The starting design is an 88-residue minibinder whose three helices lie against phosphopantetheine adenylyltransferase from Chlorobaculum parvum.

Target sequence: MTRKAIYPGTFDPFTNGHLDVLERALNIFDHVEVVLAENSQKQTLFSVDERLEMVHEVVREFSNVSVDVLHAGLLADYARQAGASAIVRGVRQVKDFEYEFQMSLLNRHLYPEVTTVFLMPNVKYTYVASTIIREVSMLGGDVSKFVHPFVLDKLNAKRAEREGQS

Starting binder: MSKAEREFKAFLRSGTPELKQRFADLDARLAALVAEKARIKAKRRAAGDGEEDEIKAMERSLQRKDKEWIKDLEKFLDDVDDAFNAVQ

Modelled complex:
């Protein structure tokens, strides 16, 4: 039986913490599909196309990773239609875990064939989420230790664009 | 108990009040730096001739504070990693 999981997130941008979770998921599952959430109310630094490009580049070395976008609908429906037996979530904080756990109970009730698996990245990545990386990078700070070089280039370019200097 | 649950519980045990306060201080300092950047940007938009040197000095000061913040974050992350490993 081929075990497939989906790994959903905003990934704005995809970070070394996200990569760590993905690699841990690949120790459990035969295939992982990284799924970008487009239908979010929060504003993002990068467009969905920009985020997709960055994830594709970061994960291109993995033969058993694919990338797609969830435009609309429930994540559990997407997972079922994709033939996935699990949804992988990264865990960062106590409140994140409590919320994610409650959501997993609801999903299990509605869609009992899909299990939520919580994976914690290296503890240092639990403190340095995409929000901090975005803020520090836009200040001009060096976030190279926390993101892939391709993502770093995109962050630097976005900062230059926002500063509007010719 | 899954590996993820064990690691998450170790993370909770490693989060001493001292480490939690240090992170809160780092987070507050970052918010202050973001606010300072916004003020410098607003001043640059409103600036007339003769204010360029002052604005550049403010920008250099912000850059220095940002570098110090990153150093402090890195030390904090090392200490968090040590605390996590000690309770594993």
């Amino acid at each position: 039986m081929t075990r497939k999981a989906i790994y959903p997130g905003t990934f704005d941008p995809f970070t070394n913490g996200h990569l760590d979770v993905l690699e841990r998921a690949l120790n459990i599952f035969d295939h992982v599909e990284v799924v970008l959430a487009e239908n979010s109310q929060k504003q993002t630094l990068f467009s969905v196309d920009e985020r997709l490009e960055m994830v594709h580049e970061v994960v291109r070395e993995f033969s058993n990773v694919s990338v797609d976008v969830l435009h609309a609908g429930l994540l559990a429906d997407y997972a079922r239609q994709a033939g996935a037996s699990a949804i992988v979530r990264g865990v960062r904080q106590v409140k994140d875990f409590e919320y994610e756990f409650q959501m997993s109970l609801l999903n299990r009730h509605l869609y009992p064939e899909v299990t939520t698996v919580f994976l914690m990245p290296n503890v240092k990545y639990t403190y340095v989420a995409s929000t901090i990386i975005r803020e520090v990078s836009m200040l001009g700070g060096d976030v190279s230790k926390f993101v892939h070089p391709f993502v770093l280039d995109k962050l630097n370019a976005k900062r230059a664009e926002r500063e509007g200097q010719s | 108990m899954s590996k993820a649950e064990r690691e998450f519980k170790a993370f909770l045990r490693s989060g001493t009040p001292e480490l939690k306060q240090r992170f809160a201080d780092l987070d507050a300092r970052l918010a202050a730096l973001v606010a300072e950047k916004a003020r410098i940007k607003a001043k640059r938009r409103a600036a007339g001739d003769g204010e360029e040197d002052e604005i550049k000095a403010m920008e250099r000061s912000l850059q220095r504070k940002d570098k110090e913040w990153i150093k402090d974050l890195e030390k904090f992350l090392d200490d968090v990693d040590d605390a996590f490993n000690a309770v594993q």

Helix 1 rests on a nonpolar patch around target Val94 and Phe97. Helix 2 follows the target helix bearing Ile132, Val136 and Leu139, while helix 3 reaches from target Val136 across Phe146 to Val123. All structures and binding outcomes here are computed, and none has been checked by experiment. Each round makes substitutions in the working design, the best binder so far.

## Round 1: Lys37Arg

Lys37, in helix 2, touches target Leu139 and forms a salt bridge with Glu163. Is binding enhanced by Lys37Arg?

Prediction: No, greatly diminished, and lysine stays. The variant cannot be placed reliably on the target, so no contacts explain why this swap costs so much despite preserving the charge.

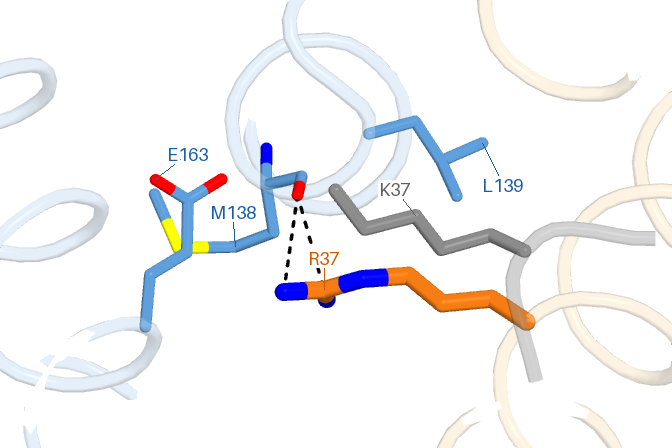
Lys37Arg near target Met138, Leu139 and Glu163, with the old side chain gray, the new one orange and target residues blue. Each close-up shows one of several predicted models, with close polar atoms joined by dashes; a bond that most other predictions lack is treated as absent in the text.

## Round 2: Asp66Glu

Asp66, in helix 3, hydrogen-bonds to the backbone of target Gly141. Does Asp66Glu compromise recognition?

Prediction: Yes, severely, and it is rejected. Glu66 trades that bond for contact with target Leu139, while helix 1 loses contacts with target Val91, Val94 and Phe97. The longer side chain may overshoot the backbone and push its charge against a nonpolar surface.

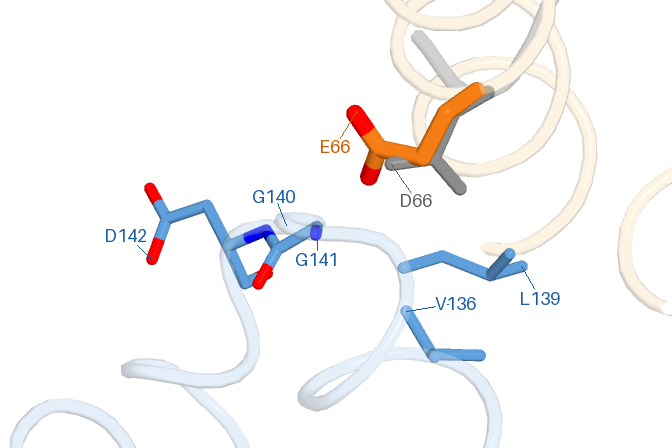
Asp66Glu beside target Leu139, Gly141 and Asp142.

## Round 3: Asp66Val and Leu73Phe

In helix 3, Asp66 bonds to target Gly141 and Leu73 touches target Phe146. Would Asp66Val with Leu73Phe make a stronger or weaker binder?

Prediction: Stronger, and both enter the working design. Val66 meets target Leu139, and Phe73 spans target Val128, Ile132 and Phe146. Better nonpolar burial probably outweighs the loss of the hydrogen bond and some helix 1 contacts, though this round cannot divide the credit.

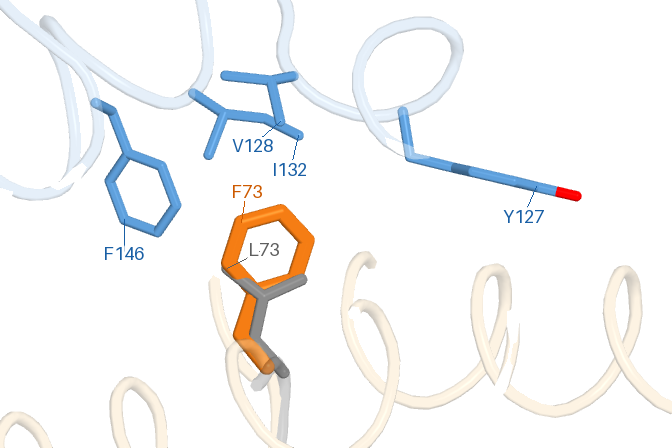
Leu73Phe among target Tyr127, Val128, Ile132 and Phe146.

## Round 4: Ile70Leu and Asp81Glu

Also in helix 3, Ile70 lies against target Val136, Gly141 and Asp142, while Asp81 grazes target Asn122 and Val123. Is binding enhanced by Ile70Leu with Asp81Glu?

Prediction: Yes, enhanced, and both are kept. Leu70 has the same partners, and Glu81 hydrogen-bonds to target Asn122. Either glutamate's longer reach or leucine's different branching could be responsible.

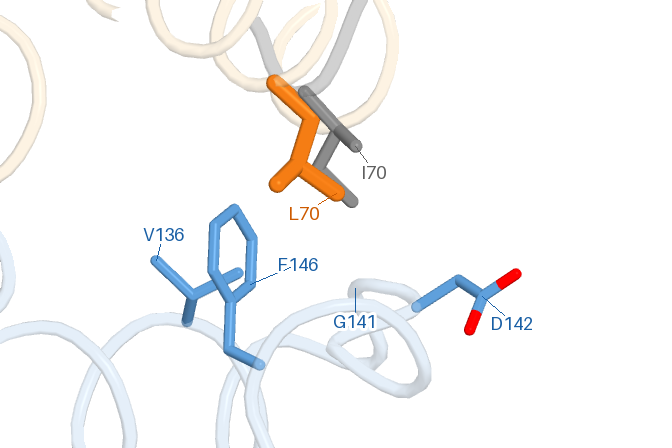
Ile70Leu beside target Val136, Gly141 and Asp142.

## Round 5: Ser14Thr and Lys20Trp

Ser14, in helix 1, hydrogen-bonds to target Gln93 and, through its backbone, to target Tyr127. Lys20, in helix 2, skims both. Does Ser14Thr with Lys20Trp compromise recognition?

Prediction: No, recognition is about the same, and neither is adopted. Thr14 only brushes target Val123, and Trp20 finds no lasting partner. The lost bonds may matter little, or binder Phe11's new contact with Val123 may compensate.

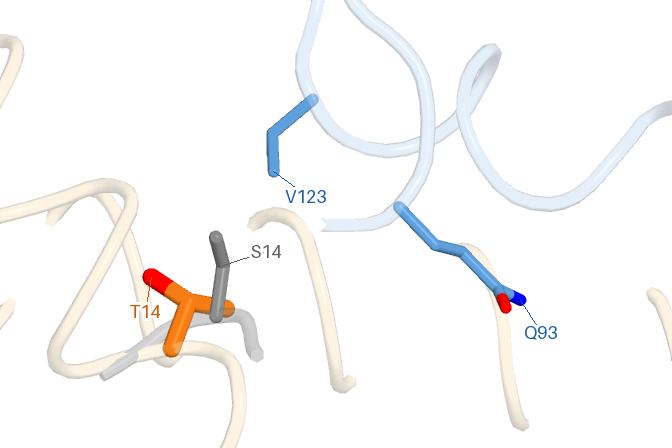
Ser14Thr near target Gln93 and Val123.

## Round 6: Leu33Ile and Phe73Leu

Leu33, in helix 2, just reaches target Leu139, while Phe73 covers target Val128, Ile132 and Phe146. Would Leu33Ile with Phe73Leu give a stronger or weaker binder?

Prediction: Weaker, so both are dropped. Ile33 settles against target Leu139, but Leu73 retains only Phe146, and binder Leu30 and Val34 also lose contacts. Leucine probably underfills the ring's space, although Ile33 may contribute.

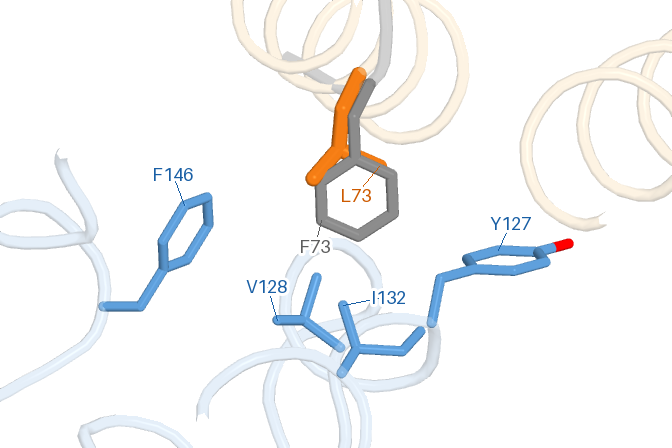
Phe73Leu among target Val128, Ile132 and Phe146.

## Round 7: Leu70Lys

Leu70 rests on target Val136, Gly141 and Asp142. Is binding enhanced by Leu70Lys?

Prediction: No, essentially unaltered, and leucine remains. Lys70 keeps only Asp142, while binder Phe11 and Lys37 gain hydrogen bonds to target Gln93 and Met138, respectively. This position may be exposed enough to accommodate a charge.

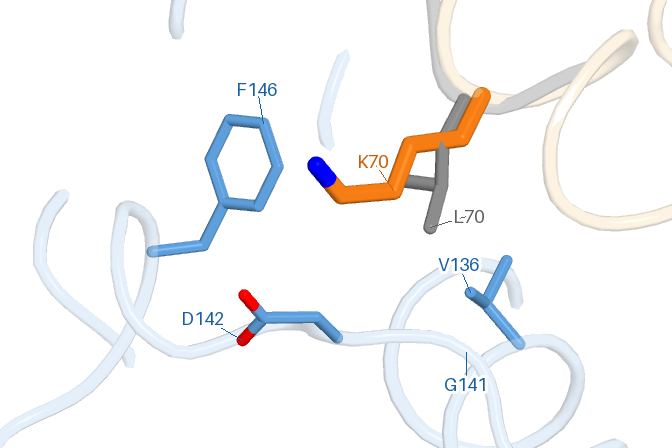
Leu70Lys near target Val136, Gly141 and Asp142.

## Round 8: Phe23Val and Phe73Asn

Phe23, in helix 2, contacts target Val94, Tyr127 and Ile132, and Phe73 meets target Val128, Ile132 and Phe146. Does Phe23Val with Phe73Asn compromise recognition?

Prediction: Yes, severely, and both rings stay. Val23 holds only Tyr127, and polar Asn73 scarcely reaches Val128 and Phe146. Together they probably leave target Ile132 poorly covered, a loss that added helix 1 contacts do not repair.

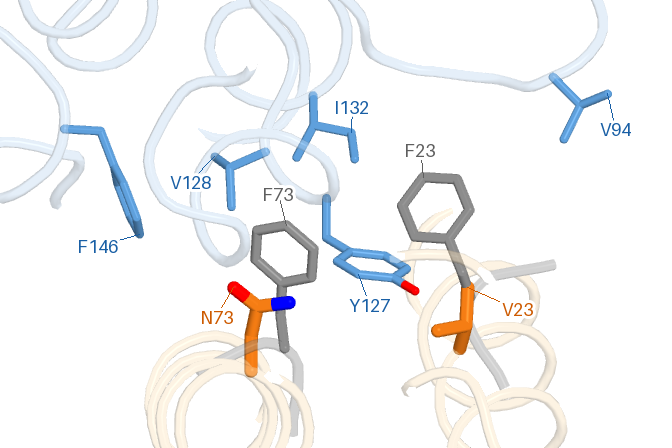
Phe23Val and Phe73Asn around target Tyr127, Ile132 and Phe146.

## Round 9: Phe11Tyr and Phe23Trp

Phe11, in helix 1, touches target Val91 and Met120, and Phe23 touches target Val94, Tyr127 and Ile132. Would Phe11Tyr with Phe23Trp bind more strongly or more weakly?

Prediction: Neither; it is comparable, and the working design stands. Tyr11 has no stable contact, but Trp23 retains Tyr127 and Ile132. Binder Phe73 and Leu77 now also meet target Tyr127, perhaps balancing the losses.

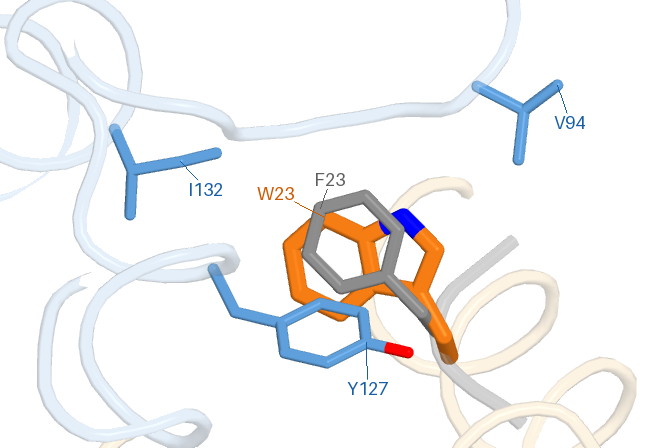
Phe23Trp beside target Val94, Tyr127 and Ile132.

## Round 10: Gly15Met

Gly15, in the loop after helix 1, makes only glancing contact with target Gln93 and Tyr127. Is binding enhanced by Gly15Met?

Prediction: Yes, enhanced, and it is carried forward. Met15 lies against target Tyr127, while binder Ala4 gains target Phe118 and binder Phe8 gains target Val91 and Val94. A flexible nonpolar side chain probably covers ring surface that glycine leaves open, and may help seat helix 1.

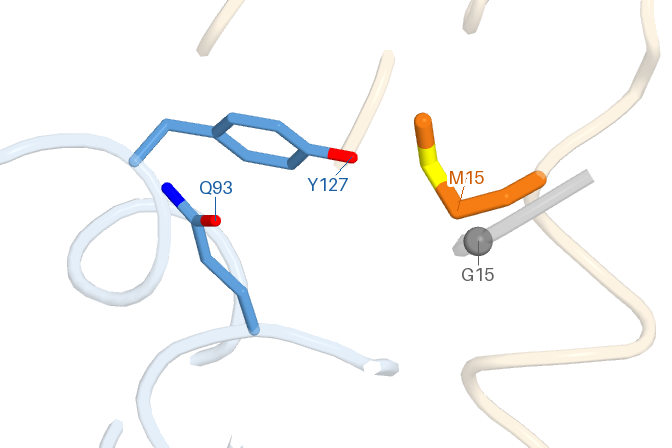
Gly15Met near target Gln93 and Tyr127.

## Round 11: Leu33Ala and Leu70Val

Leu33 grazes target Leu139, and Leu70 sits on target Val136, Gly141 and Asp142. Does Leu33Ala with Leu70Val compromise recognition?

Prediction: No, recognition is essentially unaffected, and neither is kept. Both smaller side chains lightly touch the same partners, suggesting that neither position needs bulk.

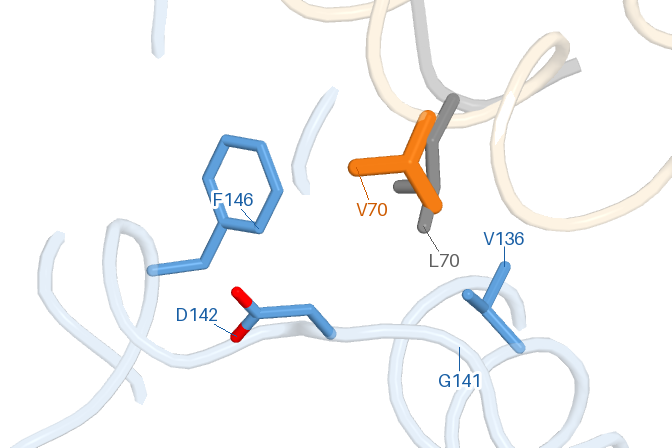
Leu70Val beside target Val136, Gly141 and Asp142.

## Round 12: Phe84Tyr

Phe84, late in helix 3, leans on target Val123. Would Phe84Tyr make a stronger or weaker binder?

Prediction: Neither; it is comparable to before, and phenylalanine stays. Tyr84 preserves the contact, and its hydroxyl apparently adds little.

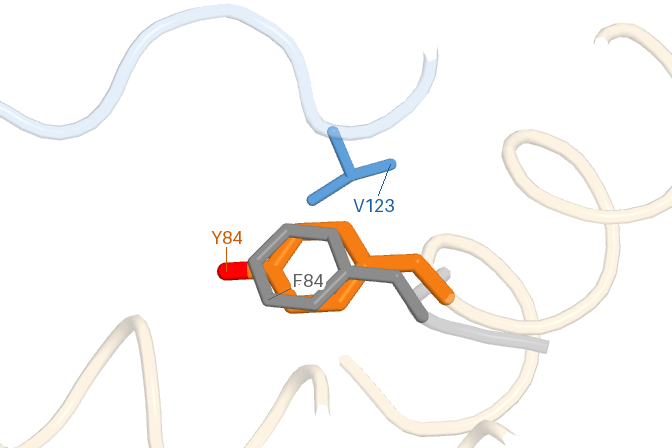
Phe84Tyr next to target Val123.

## Round 13: Glu7Leu and Leu30Trp

Glu7, in helix 1, brushes target Met120. Leu30, in helix 2, fits against target Ile132, Glu135 and Val136. Is binding enhanced by Glu7Leu with Leu30Trp?

Prediction: No, greatly diminished, and both are discarded. Leu7 remains marginal. Trp30 hydrogen-bonds to target Glu135 but shifts from Ile132 toward Leu139. Binder Phe23 also loses Ile132, and binder Lys37 loses its salt bridge. The bulky indole may displace helix 2, though its effect is not isolated.

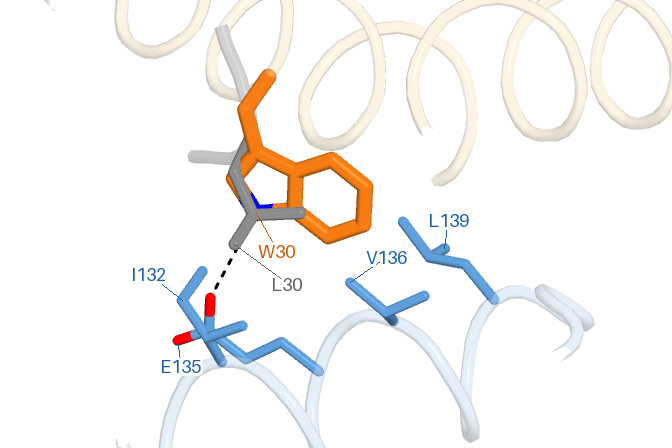
Leu30Trp against target Ile132, Glu135, Val136 and Leu139.

## Round 14: Leu77Arg and Glu81Ser

In helix 3, Leu77 contacts target Lys124, Val128 and Phe146, while Glu81 bonds to target Asn122 and touches Lys124. Does Leu77Arg with Glu81Ser compromise recognition?

Prediction: No, recognition is much the same, and the working design is unchanged. Ser81 loses the bond, but Arg77 keeps Val128 and Phe146 and hydrogen-bonds to the backbone of Lys124. Arginine's long hydrocarbon stem probably stands in for leucine.

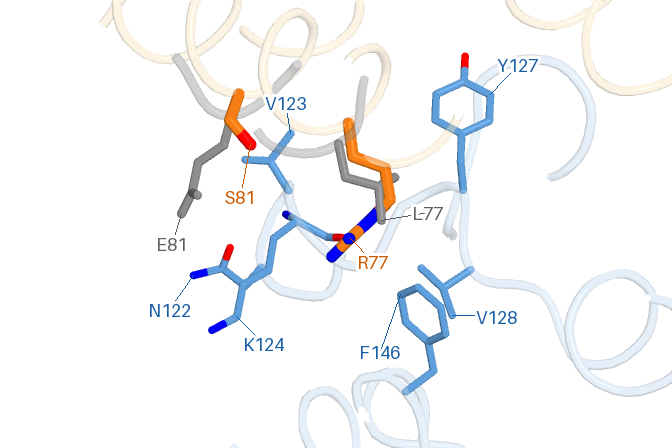
Leu77Arg and Glu81Ser near target Asn122, Lys124, Val128 and Phe146.

## Round 15: Ala4Glu and Val34Ala

Ala4, in helix 1, touches target Phe118, and Val34, in helix 2, touches target Leu139. Would Ala4Glu with Val34Ala be stronger or weaker?

Prediction: Neither; binding is comparable, and the pair is set aside. Glu4 moves to target Leu119 and Ala34 to target Glu135. Gains elsewhere, including a salt bridge from binder Glu7 to target Arg24, may offset scattered packing losses.

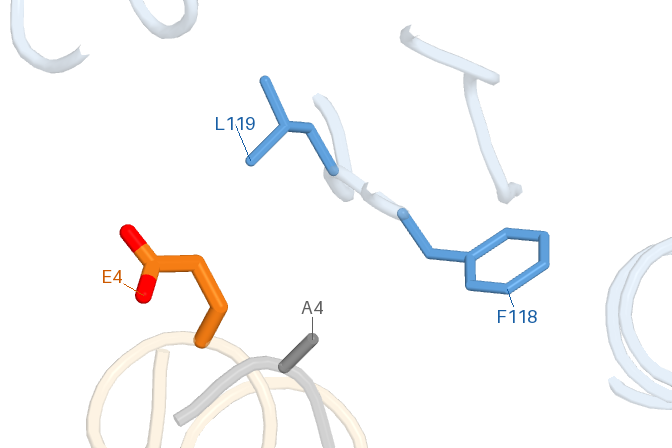
Ala4Glu beside target Phe118 and Leu119.

## Round 16: Leu30Val and Phe76Ile

Leu30 contacts target Ile132, Glu135 and Val136, and Phe76, in helix 3, meets target Tyr127. Is binding enhanced by Leu30Val with Phe76Ile?

Prediction: No, diminished, so neither is retained. Val30 only skims the target, Ile76 has no consistent partner, and binder Phe23 and Phe73 both lose target Ile132. One or both replacements are probably too short to maintain the packing.

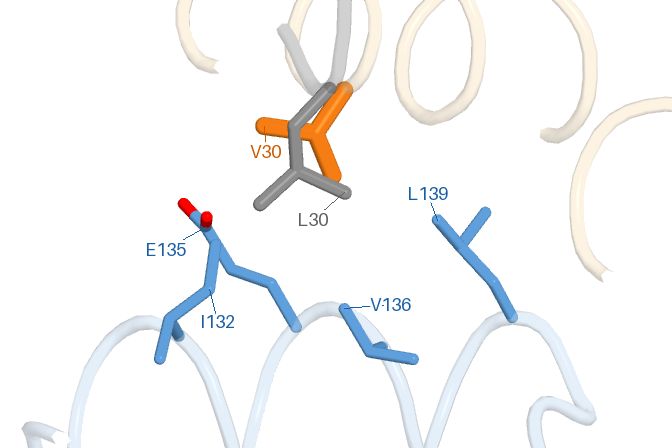
Leu30Val near target Ile132, Glu135 and Val136.

## Round 17: Phe8Leu and Val80Trp

Phe8, in helix 1, spans target Val91, Val94 and Phe97. Val80, in helix 3, touches target Val123 and Tyr127. Does Phe8Leu with Val80Trp compromise recognition?

Prediction: Yes, recognition is compromised, and both are rejected. Leu8 reaches only Phe97. Trp80 keeps valine's partners, but binder Phe11 loses those same residues. A gap at position 8, crowding at position 80, or both could explain this.

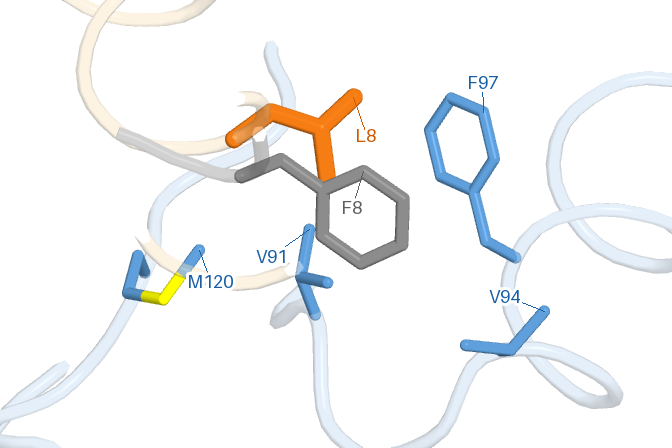
Phe8Leu among target Val91, Val94, Phe97 and Met120.

## Round 18: Trp69Phe and Phe73Ile

In helix 3, Trp69 rests on target Val136, and Phe73 on target Tyr127, Ile132 and Phe146. Would Trp69Phe with Phe73Ile give a stronger or weaker binder?

Prediction: Weaker, and the working design stands. Phe69 keeps Val136, but Ile73 merely grazes target Val128 and Phe146, and binder Ala4, Met15 and Glu81 lose contacts. The missing ring at position 73 is the likelier cause, consistent with rounds 6 and 8, although each included another substitution.

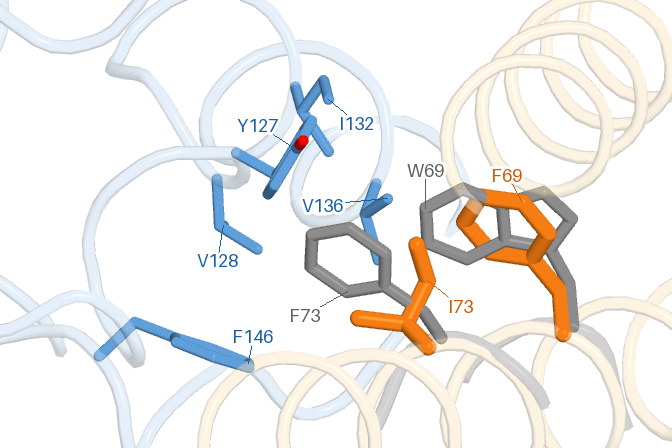
Trp69Phe and Phe73Ile near target Tyr127, Ile132, Val136 and Phe146.

## What the target asks of a binder

The best design overall comes from round 10. It carries Gly15Met, Asp66Val, Ile70Leu, Leu73Phe and Asp81Glu, has a confidently modelled interface, and is predicted to bind far better than the start.

Final binder: MSKAEREFKAFLRSMTPELKQRFADLDARLAALVAEKARIKAKRRAAGDGEEDEIKAMERSLQRKVKEWLKDFEKFLDDVEDAFNAVQ

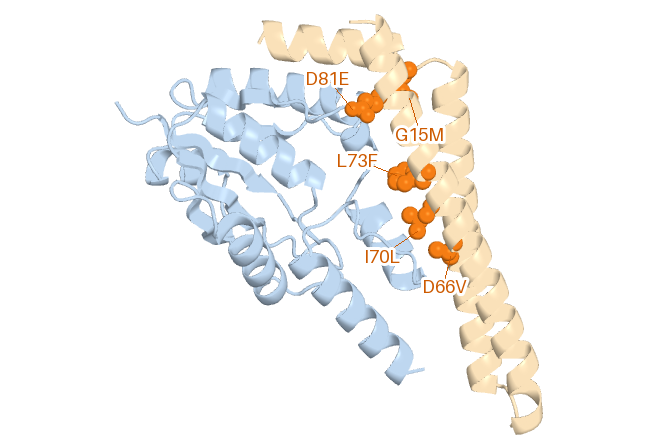
The final complex, with the target pale blue, the binder pale orange and side chains that differ from the start as orange spheres.

The predictions favor closely fitted nonpolar cover over target Tyr127, Ile132, Val136 and Phe146. On the binder, that means phenylalanine at 73, an aromatic ring at 23 and leucine at 30, supported by Phe8, Val66 and Phe76, all inferred from paired substitutions. Single substitutions support methionine at 15 and lysine over arginine at 37, opposite target Glu163. Binder positions 4, 14, 20, 33, 34, 70 and 84 appear more forgiving.

The predictions argue against glutamate at 66, smaller or polar side chains at 73, and either shrinking or enlarging Leu30. Here, a new hydrogen bond is not expected to make up for disturbed packing around target Ile132.